Biochemist: The target is a GIY-YIG nuclease family protein from Bacteroidota, possibly one domain of it: MSMSFELSIDVSEFHDFNKQGLIKIQQNPWVRNQWPVVYFIRNEAKAEAYVGESTNAASRIANHLTNPVKASIFNQISIIGCDKFNKSVTLDIESNLIRYISSEGTYKLKNGNDGLIVRNYYQRELYKDLFKEVWKKLIDKKIITKSLKEVENSDLFKYSRPIPR

The starting minibinder is: MTIEERLARALKFYEENDIDFAIDDLYLAIEDYENGMDTEVSKEILSRFLEAIGRSDLPGVEEALSDGASIEEIINVIRNIIEYLEKQL

The predicted pose of the binder on its target:
């Protein structure tokens, strides 16, 4: 019973990207109660992923399942929930995950980091601790391997910034 | 992300033939609106989207592209774009 010493970030893993998997996803307490979550759809073997956020993740995932191309590509889903999440927080985490995961290099994101909003830097500071705990959980789950510091020091992270002109 | 940026990304997905990802971003834009987030959307991005899909004839387009169009009129067109794109799947 040591989970009480970690932050309240919950990362639930689902390995069936189909109707049976959706039933299990709908039992997730955050999804069931239409709480804002971040979702991370991926295929580890193909190293392809998509990051989204929603107050209705079950509906978003159900829509993705009607696409036979997407259903053939992706096979794993992480639902990231937290008591401290609201729409503003999940938007911020989504934006940061897109940038950091793209630079970390384990996955090629379908929703790549084109035009990451530098103008929202102030809001990122406000939610920085929550994002750090999300990243720590992703490392603990072995979804990614590099620390935030390693990613921030990488050439890929520097290259992900928009180049003027 | 803003609603404008979700539309821009949705257009990029459509142009890359990732229609389901485009639809997802359009739904996220509507969700943002319904949750009271950012309401600024340029008529330019909406017009480019309609041009790209070849459906400037969708219900509500004339109203949504007019001077003084409300965000609600723009969101209505986004809903019609979603309906059209879902038929393409």
């Amino acid at each position: 019973m040591s989970m009480s010493f970690e932050l309240s970030i919950d990362v639930s893993e689902f390995h069936d990207f189909n109707k049976q998997g959706l039933i299990k996803i709908q039992q997730n307490p955050w999804v069931r109660n239409q709480w804002p979550v971040v979702y991370f759809i991926r295929n580890e073997a193909k190293a392809e992923a998509y990051v989204g956020e929603s107050t209705n993740a079950a509906s978003r995932i159900a829509n993705h399942l009607t696409n036979p191309v997407k259903a053939s590509i992706f096979n794993q889903i992480s639902i990231i929930g937290c008591d401290k999440f609201n729409k503003s927080v999940t938007l911020d985490i989504e934006s940061n995950l897109i940038r950091y995961i793209s630079s970390e290099g384990t996955y090629k994101l379908k929703n790549g980091n084109d035009g990451l909003i530098v103008r929202n830097y102030y809001q990122r500071e406000l939610y920085k601790d929550l994002f750090k705990e999300v990243w720590k959980k992703l490392i603990d789950k072995k979804i990614i391997t590099k620390s935030l510091k390693e990613v921030e020091n990488s050439d890929l992270f520097k290259y992900s910034r928009p180049i003027p002109r | 992300m803003t609603i404008e940026e979700r539309l821009a990304r949705a257009l990029k997905f459509y142009e890359e033939n990732d229609i389901d990802f485009a639809i997802d971003d359009l739904y996220l834009a509507i969700e943002d609106y319904e949750n009271g987030m950012d309401t600024e959307v340029s008529k330019e991005i909406l017009s480019r989207f309609l041009e790209a899909i070849g459906r400037s004839d969708l219900p509500g387009v004339e109203e949504a592209l007019s001077d003084g169009a409300s965000i609600e009129e723009i969101i209505n067109v986004i809903r019609n774009i979603i309906e059209y794109l879902e038929k393409q799947l």

Structural biologist: All structures and binding effects here are computed, not measured.

Biochemist: What does L28S do, in the binder's second helix?

Structural biologist: Predicted affinity increases. Leucine only grazes a largely polar patch that includes target E53 and R60, whereas serine hydrogen-bonds to R60. Binder Y27 and E31 also gain polar contacts with that arginine, although binder D20 loses its salt bridge to target K70. A small hydroxyl seems to suit this patch better, and S28 joins the parent sequence.

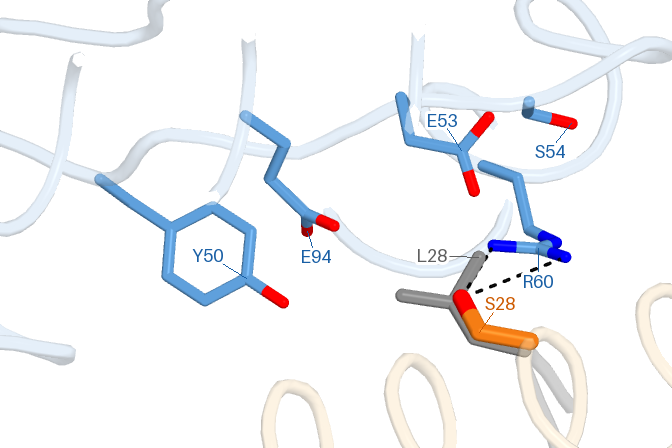
L28S near target E53 and R60, with the old side chain gray, the new one orange and target residues blue. These views use one predicted model apiece and draw its polar contacts as dashes; the text counts only contacts that most of the models share.

Biochemist: And E31S, a turn along that helix?

Structural biologist: The modelled interface improves greatly. Glutamate has salt bridges to target R60 and K87 and hydrogen bonds to S54 and T55, but sits near the target's negatively charged E53. Serine merely brushes target K87 and L91. The binder shifts, and its D20 regains target K70. Relief of repulsion, or the new seating, probably outweighs the lost bonds. S31 is kept.

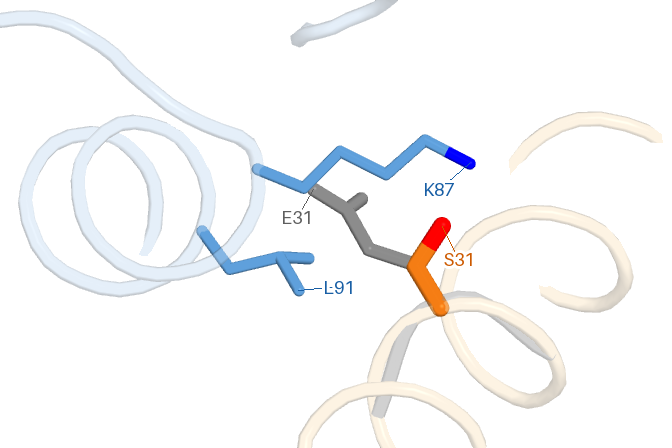
E31S beside target K87 and L91, with the old binder laid onto the new pose.

Biochemist: What about Y27F, on the same helix?

Structural biologist: Predicted affinity is essentially unchanged. Either ring rests against target R60, so the hydroxyl appears dispensable. The parent sequence retains tyrosine.

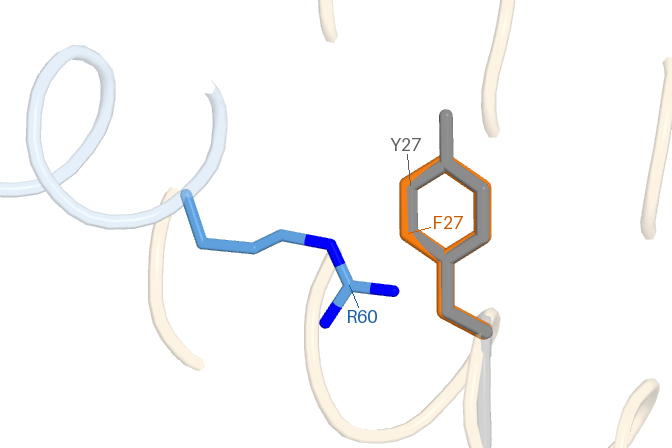
Y27F beside target R60.

Biochemist: How does D20E fare, near that helix's start?

Structural biologist: Predicted affinity decreases sharply. Glutamate preserves aspartate's salt bridge to target K70 and its packing with N63 and H64, but loses the hydrogen bond to H64. Binder F21 also loses contact with target K70. The extra methylene probably misplaces the carboxylate, so D20 stays.

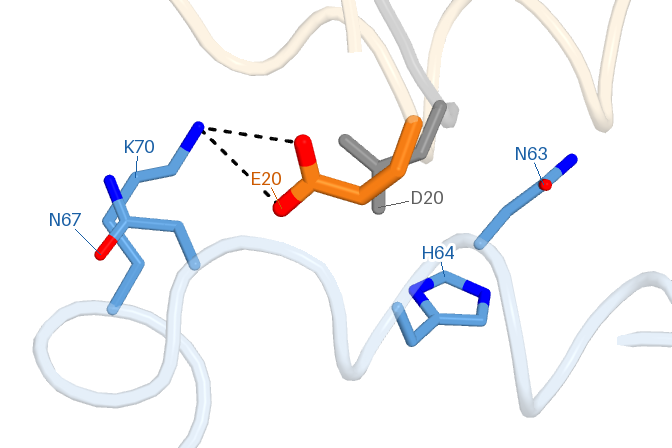
D20E among target N63, H64, N67 and K70.

Biochemist: What if E5D and R9Q, in the first helix, accompany Y27W?

Structural biologist: The modelled interface deteriorates badly. Position 5 loses its faint touch on target R165, glutamine settles against target N111, which arginine only skims, and tryptophan still meets target R60. The binder moves, breaking hydrogen bonds from its D24 to target H64 and its S28 to target E53. Those losses may matter, but no single mutation can be blamed, and none is kept.

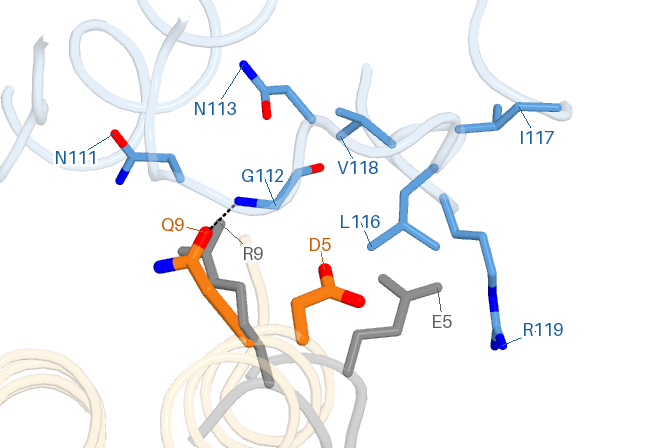
R9Q and E5D near target N111, N113 and V118.

Biochemist: And E86A, in the fifth helix?

Structural biologist: Predicted affinity decreases. Glutamate just reaches target N63, while alanine has no lasting contact. The pose changes, bringing binder T2 and E5 against target N120. So small a lost contact hardly explains the result. E86 remains.

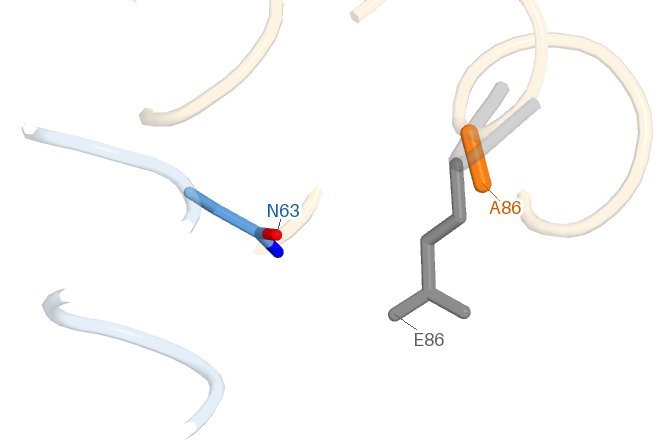
E86A near target N63.

Biochemist: What happens with D24R, in the second helix?

Structural biologist: The modelled interface deteriorates severely, and no reliable binding arrangement emerges. Aspartate hydrogen-bonds to target Y39, Y50 and H64 and pairs with R60. Arginine presumably cannot accept those bonds, and would bring bulk and positive charge next to target R60. The aspartate stays.

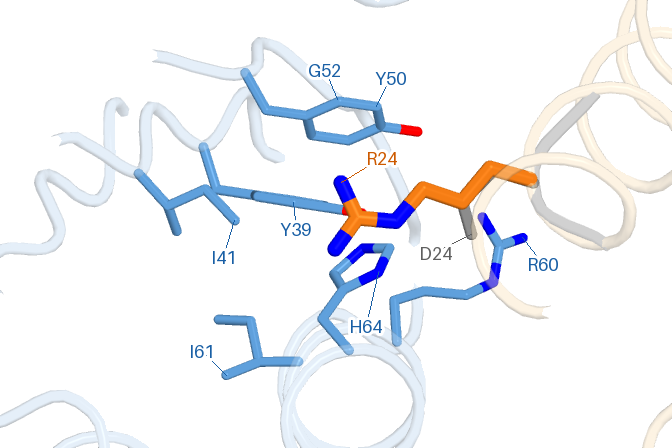
D24R laid onto the earlier pose, near target Y39, Y50, R60 and H64.

Biochemist: How about E5R and K12Q in the first helix, plus Y27M?

Structural biologist: There is a large decrease in predicted affinity, with the binder's placement left uncertain. In the parent sequence, E5 grazes target R165, K12 has no steady partner, and Y27 lies against target R60. Losing the ring or reversing a charge could contribute, but this mutant cannot separate the causes. It is dropped.

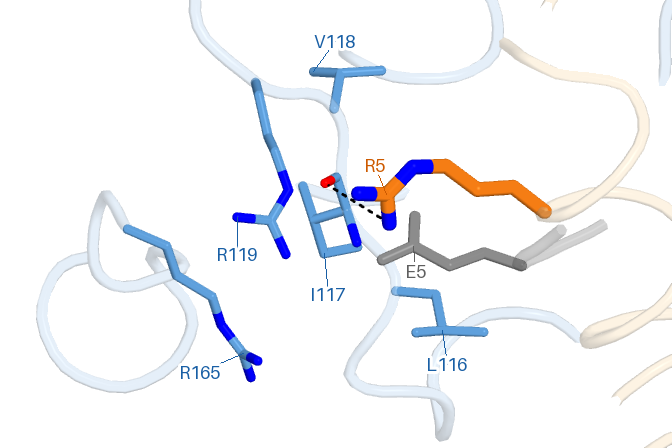
E5R near target V118, R119 and R165.

Biochemist: And E4Y, E5R and R9L, all in the first helix?

Structural biologist: Predicted affinity decreases. Position 4 goes from no steady contact to brushing target V118, position 5 trades target R165 for glancing contacts with N111 and N113, and leucine sits more firmly against target N111 than arginine does. The binder shifts, and its N35 leaves target S88. The contacts offer no clear explanation, and the parent sequence stands.

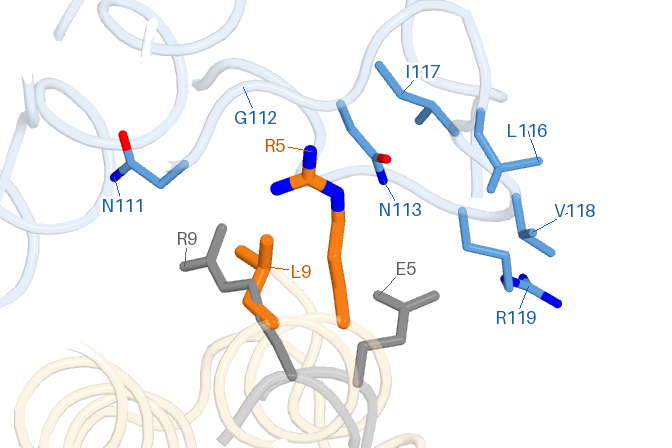
E5R and R9L beside target N111, N113 and V118.

Biochemist: What do D24L, D32N and E34A do to the second helix's binding?

Structural biologist: The modelled interface deteriorates drastically, leaving no trustworthy pose. Leucine cannot reproduce D24's polar network, alanine cannot form E34's salt bridge to target K87, and D32 has only a marginal contact with target L91 to lose. Given D24R, I suspect position 24, though it isn't isolated here. All are discarded.

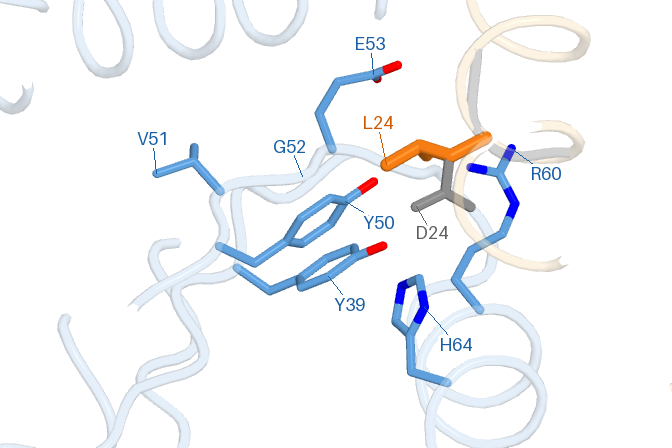
D24L laid onto the earlier pose, near target Y39, Y50, R60 and H64.

Biochemist: What about I23Q, also in that helix?

Structural biologist: Predicted affinity decreases steeply. Isoleucine scarcely meets target N63, while glutamine hydrogen-bonds to it, so the contacts don't account for the loss. Perhaps isoleucine supports the binder's own hydrophobic packing. It is retained.

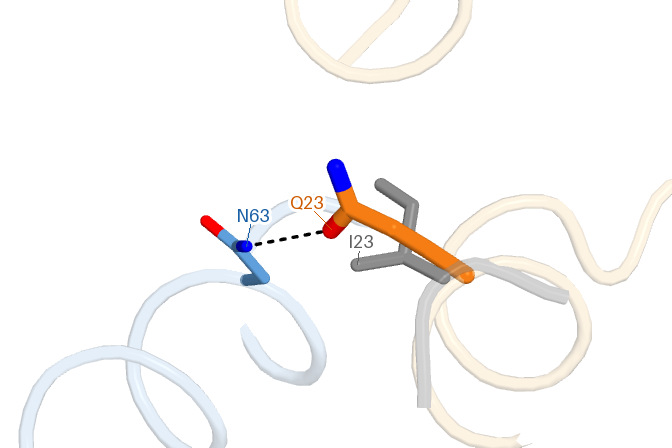
I23Q beside target N63.

Biochemist: And F13Y in the first helix, with D20Q and N35E in the second?

Structural biologist: A major deterioration of the modelled interface follows, and the binder cannot be placed with confidence. In the parent sequence, F13 lightly touches target K110 and N111, N35 rests on target S88, and D20 engages target H64 and K70. Glutamine is longer and cannot form a salt bridge, making D20Q a plausible but unproven cause. Nothing carries forward.

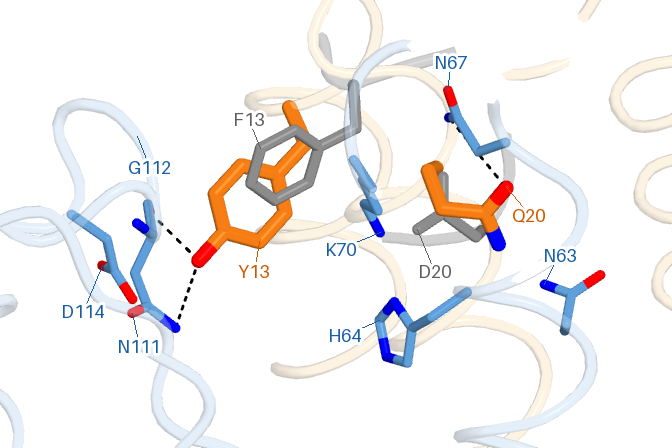
D20Q and F13Y with target H64, K70 and N111.

Biochemist: What does D18P do, in the loop before the second helix?

Structural biologist: Predicted affinity decreases greatly, with no dependable pose. Aspartate forms a salt bridge to target K70. Proline removes that charge and restricts the backbone, and either could be responsible. D18 stays.

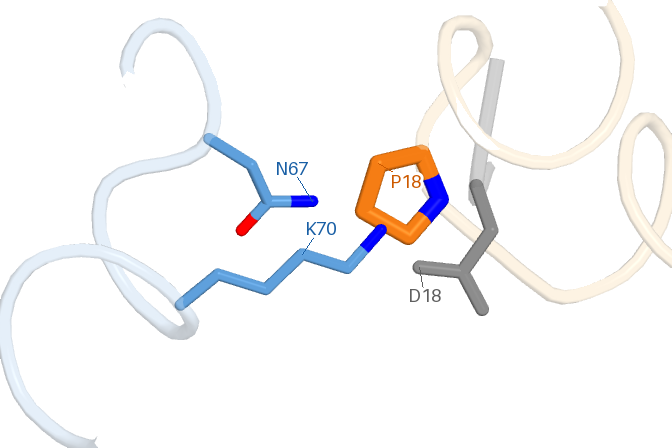
D18P laid onto the earlier pose, near target N67 and K70.

Biochemist: How about S31A and N35H in the second helix, with M37I in the following loop?

Structural biologist: The modelled interface improves. Alanine nestles against target K87 and L91, which serine only brushes. Position 35 moves from target S88 to K87, and isoleucine takes up S88, where methionine has no steady contact. Closer packing along this target helix probably helps, though the credit cannot be divided. All three enter the parent sequence.

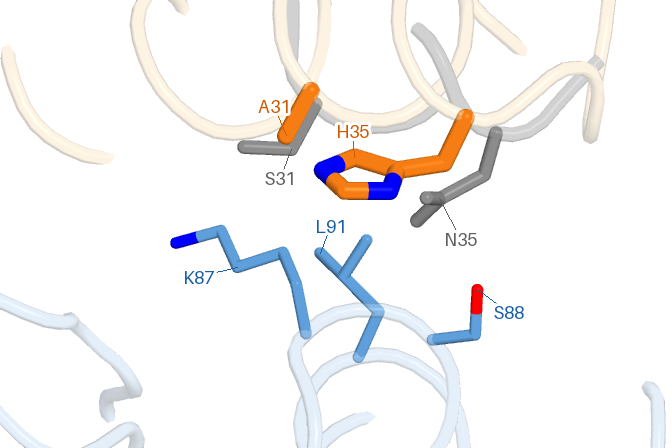
N35H and S31A beside target K87, S88 and L91.

Biochemist: And E5D with A31E, plus L89Q at the binder's C-terminus?

Structural biologist: Predicted affinity decreases substantially. In this parent sequence, E5 contacts target V118 and hydrogen-bonds to the R119 backbone, and aspartate does neither. Position 89 swaps packing against target N63 and T66 for a hydrogen bond to T66. Glutamate 31 trades alanine's packing for its earlier polar bonds, again close to target E53. The binder shifts, and its D24 loses the hydrogen bond to target H64. This fits the E31S result, but the other mutations may contribute. The mutant is set aside.

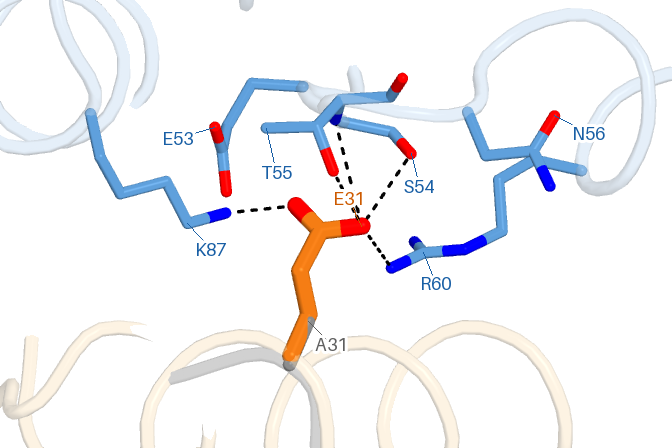
A31E near target E53, R60 and K87, with the old binder laid onto the new pose.

Biochemist: Which design comes out best?

Structural biologist: The one carrying L28S, E31A, N35H and M37I relative to the start. Its modelled interface is confident and greatly improved, and its sequence is: MTIEERLARALKFYEENDIDFAIDDLYSAIADYEHGIDTEVSKEILSRFLEAIGRSDLPGVEEALSDGASIEEIINVIRNIIEYLEKQL

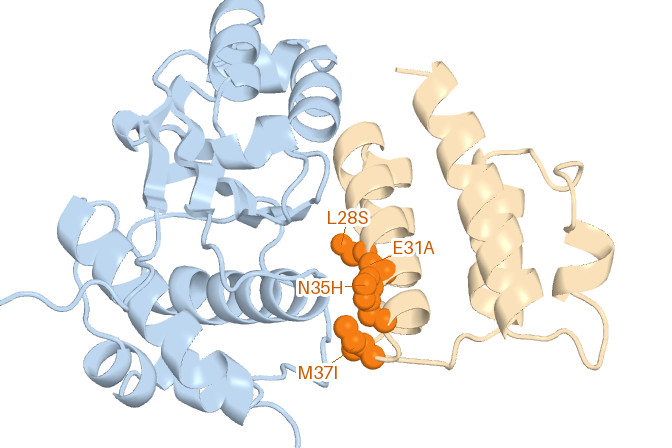
The final complex, with the target pale blue, the binder pale orange and side chains differing from the start as orange spheres.

Biochemist: So what does this target want from a binder?

Structural biologist: The predictions favor aspartates in and just before the second helix: D24 for target Y39, Y50, R60 and H64, D20 for target H64 and K70, and D18 for target K70. Binder F21, never varied, lies against target Y50, H64, K70 and K110. Near target R60, they favor serine at 28 and accept tyrosine or phenylalanine at 27. Position 31 does best small and uncharged, with A31, H35 and I37 together covering target K87, S88 and L91. Binder E5, R6, R9, F13 and L89 add contacts whose individual worth is unresolved.

They disfavor glutamate at 31 beside target E53, lengthening D20, replacing D24, proline at 18, glutamine at 23 and alanine at 86. An extra hydrogen bond or salt bridge does not by itself mean higher predicted affinity.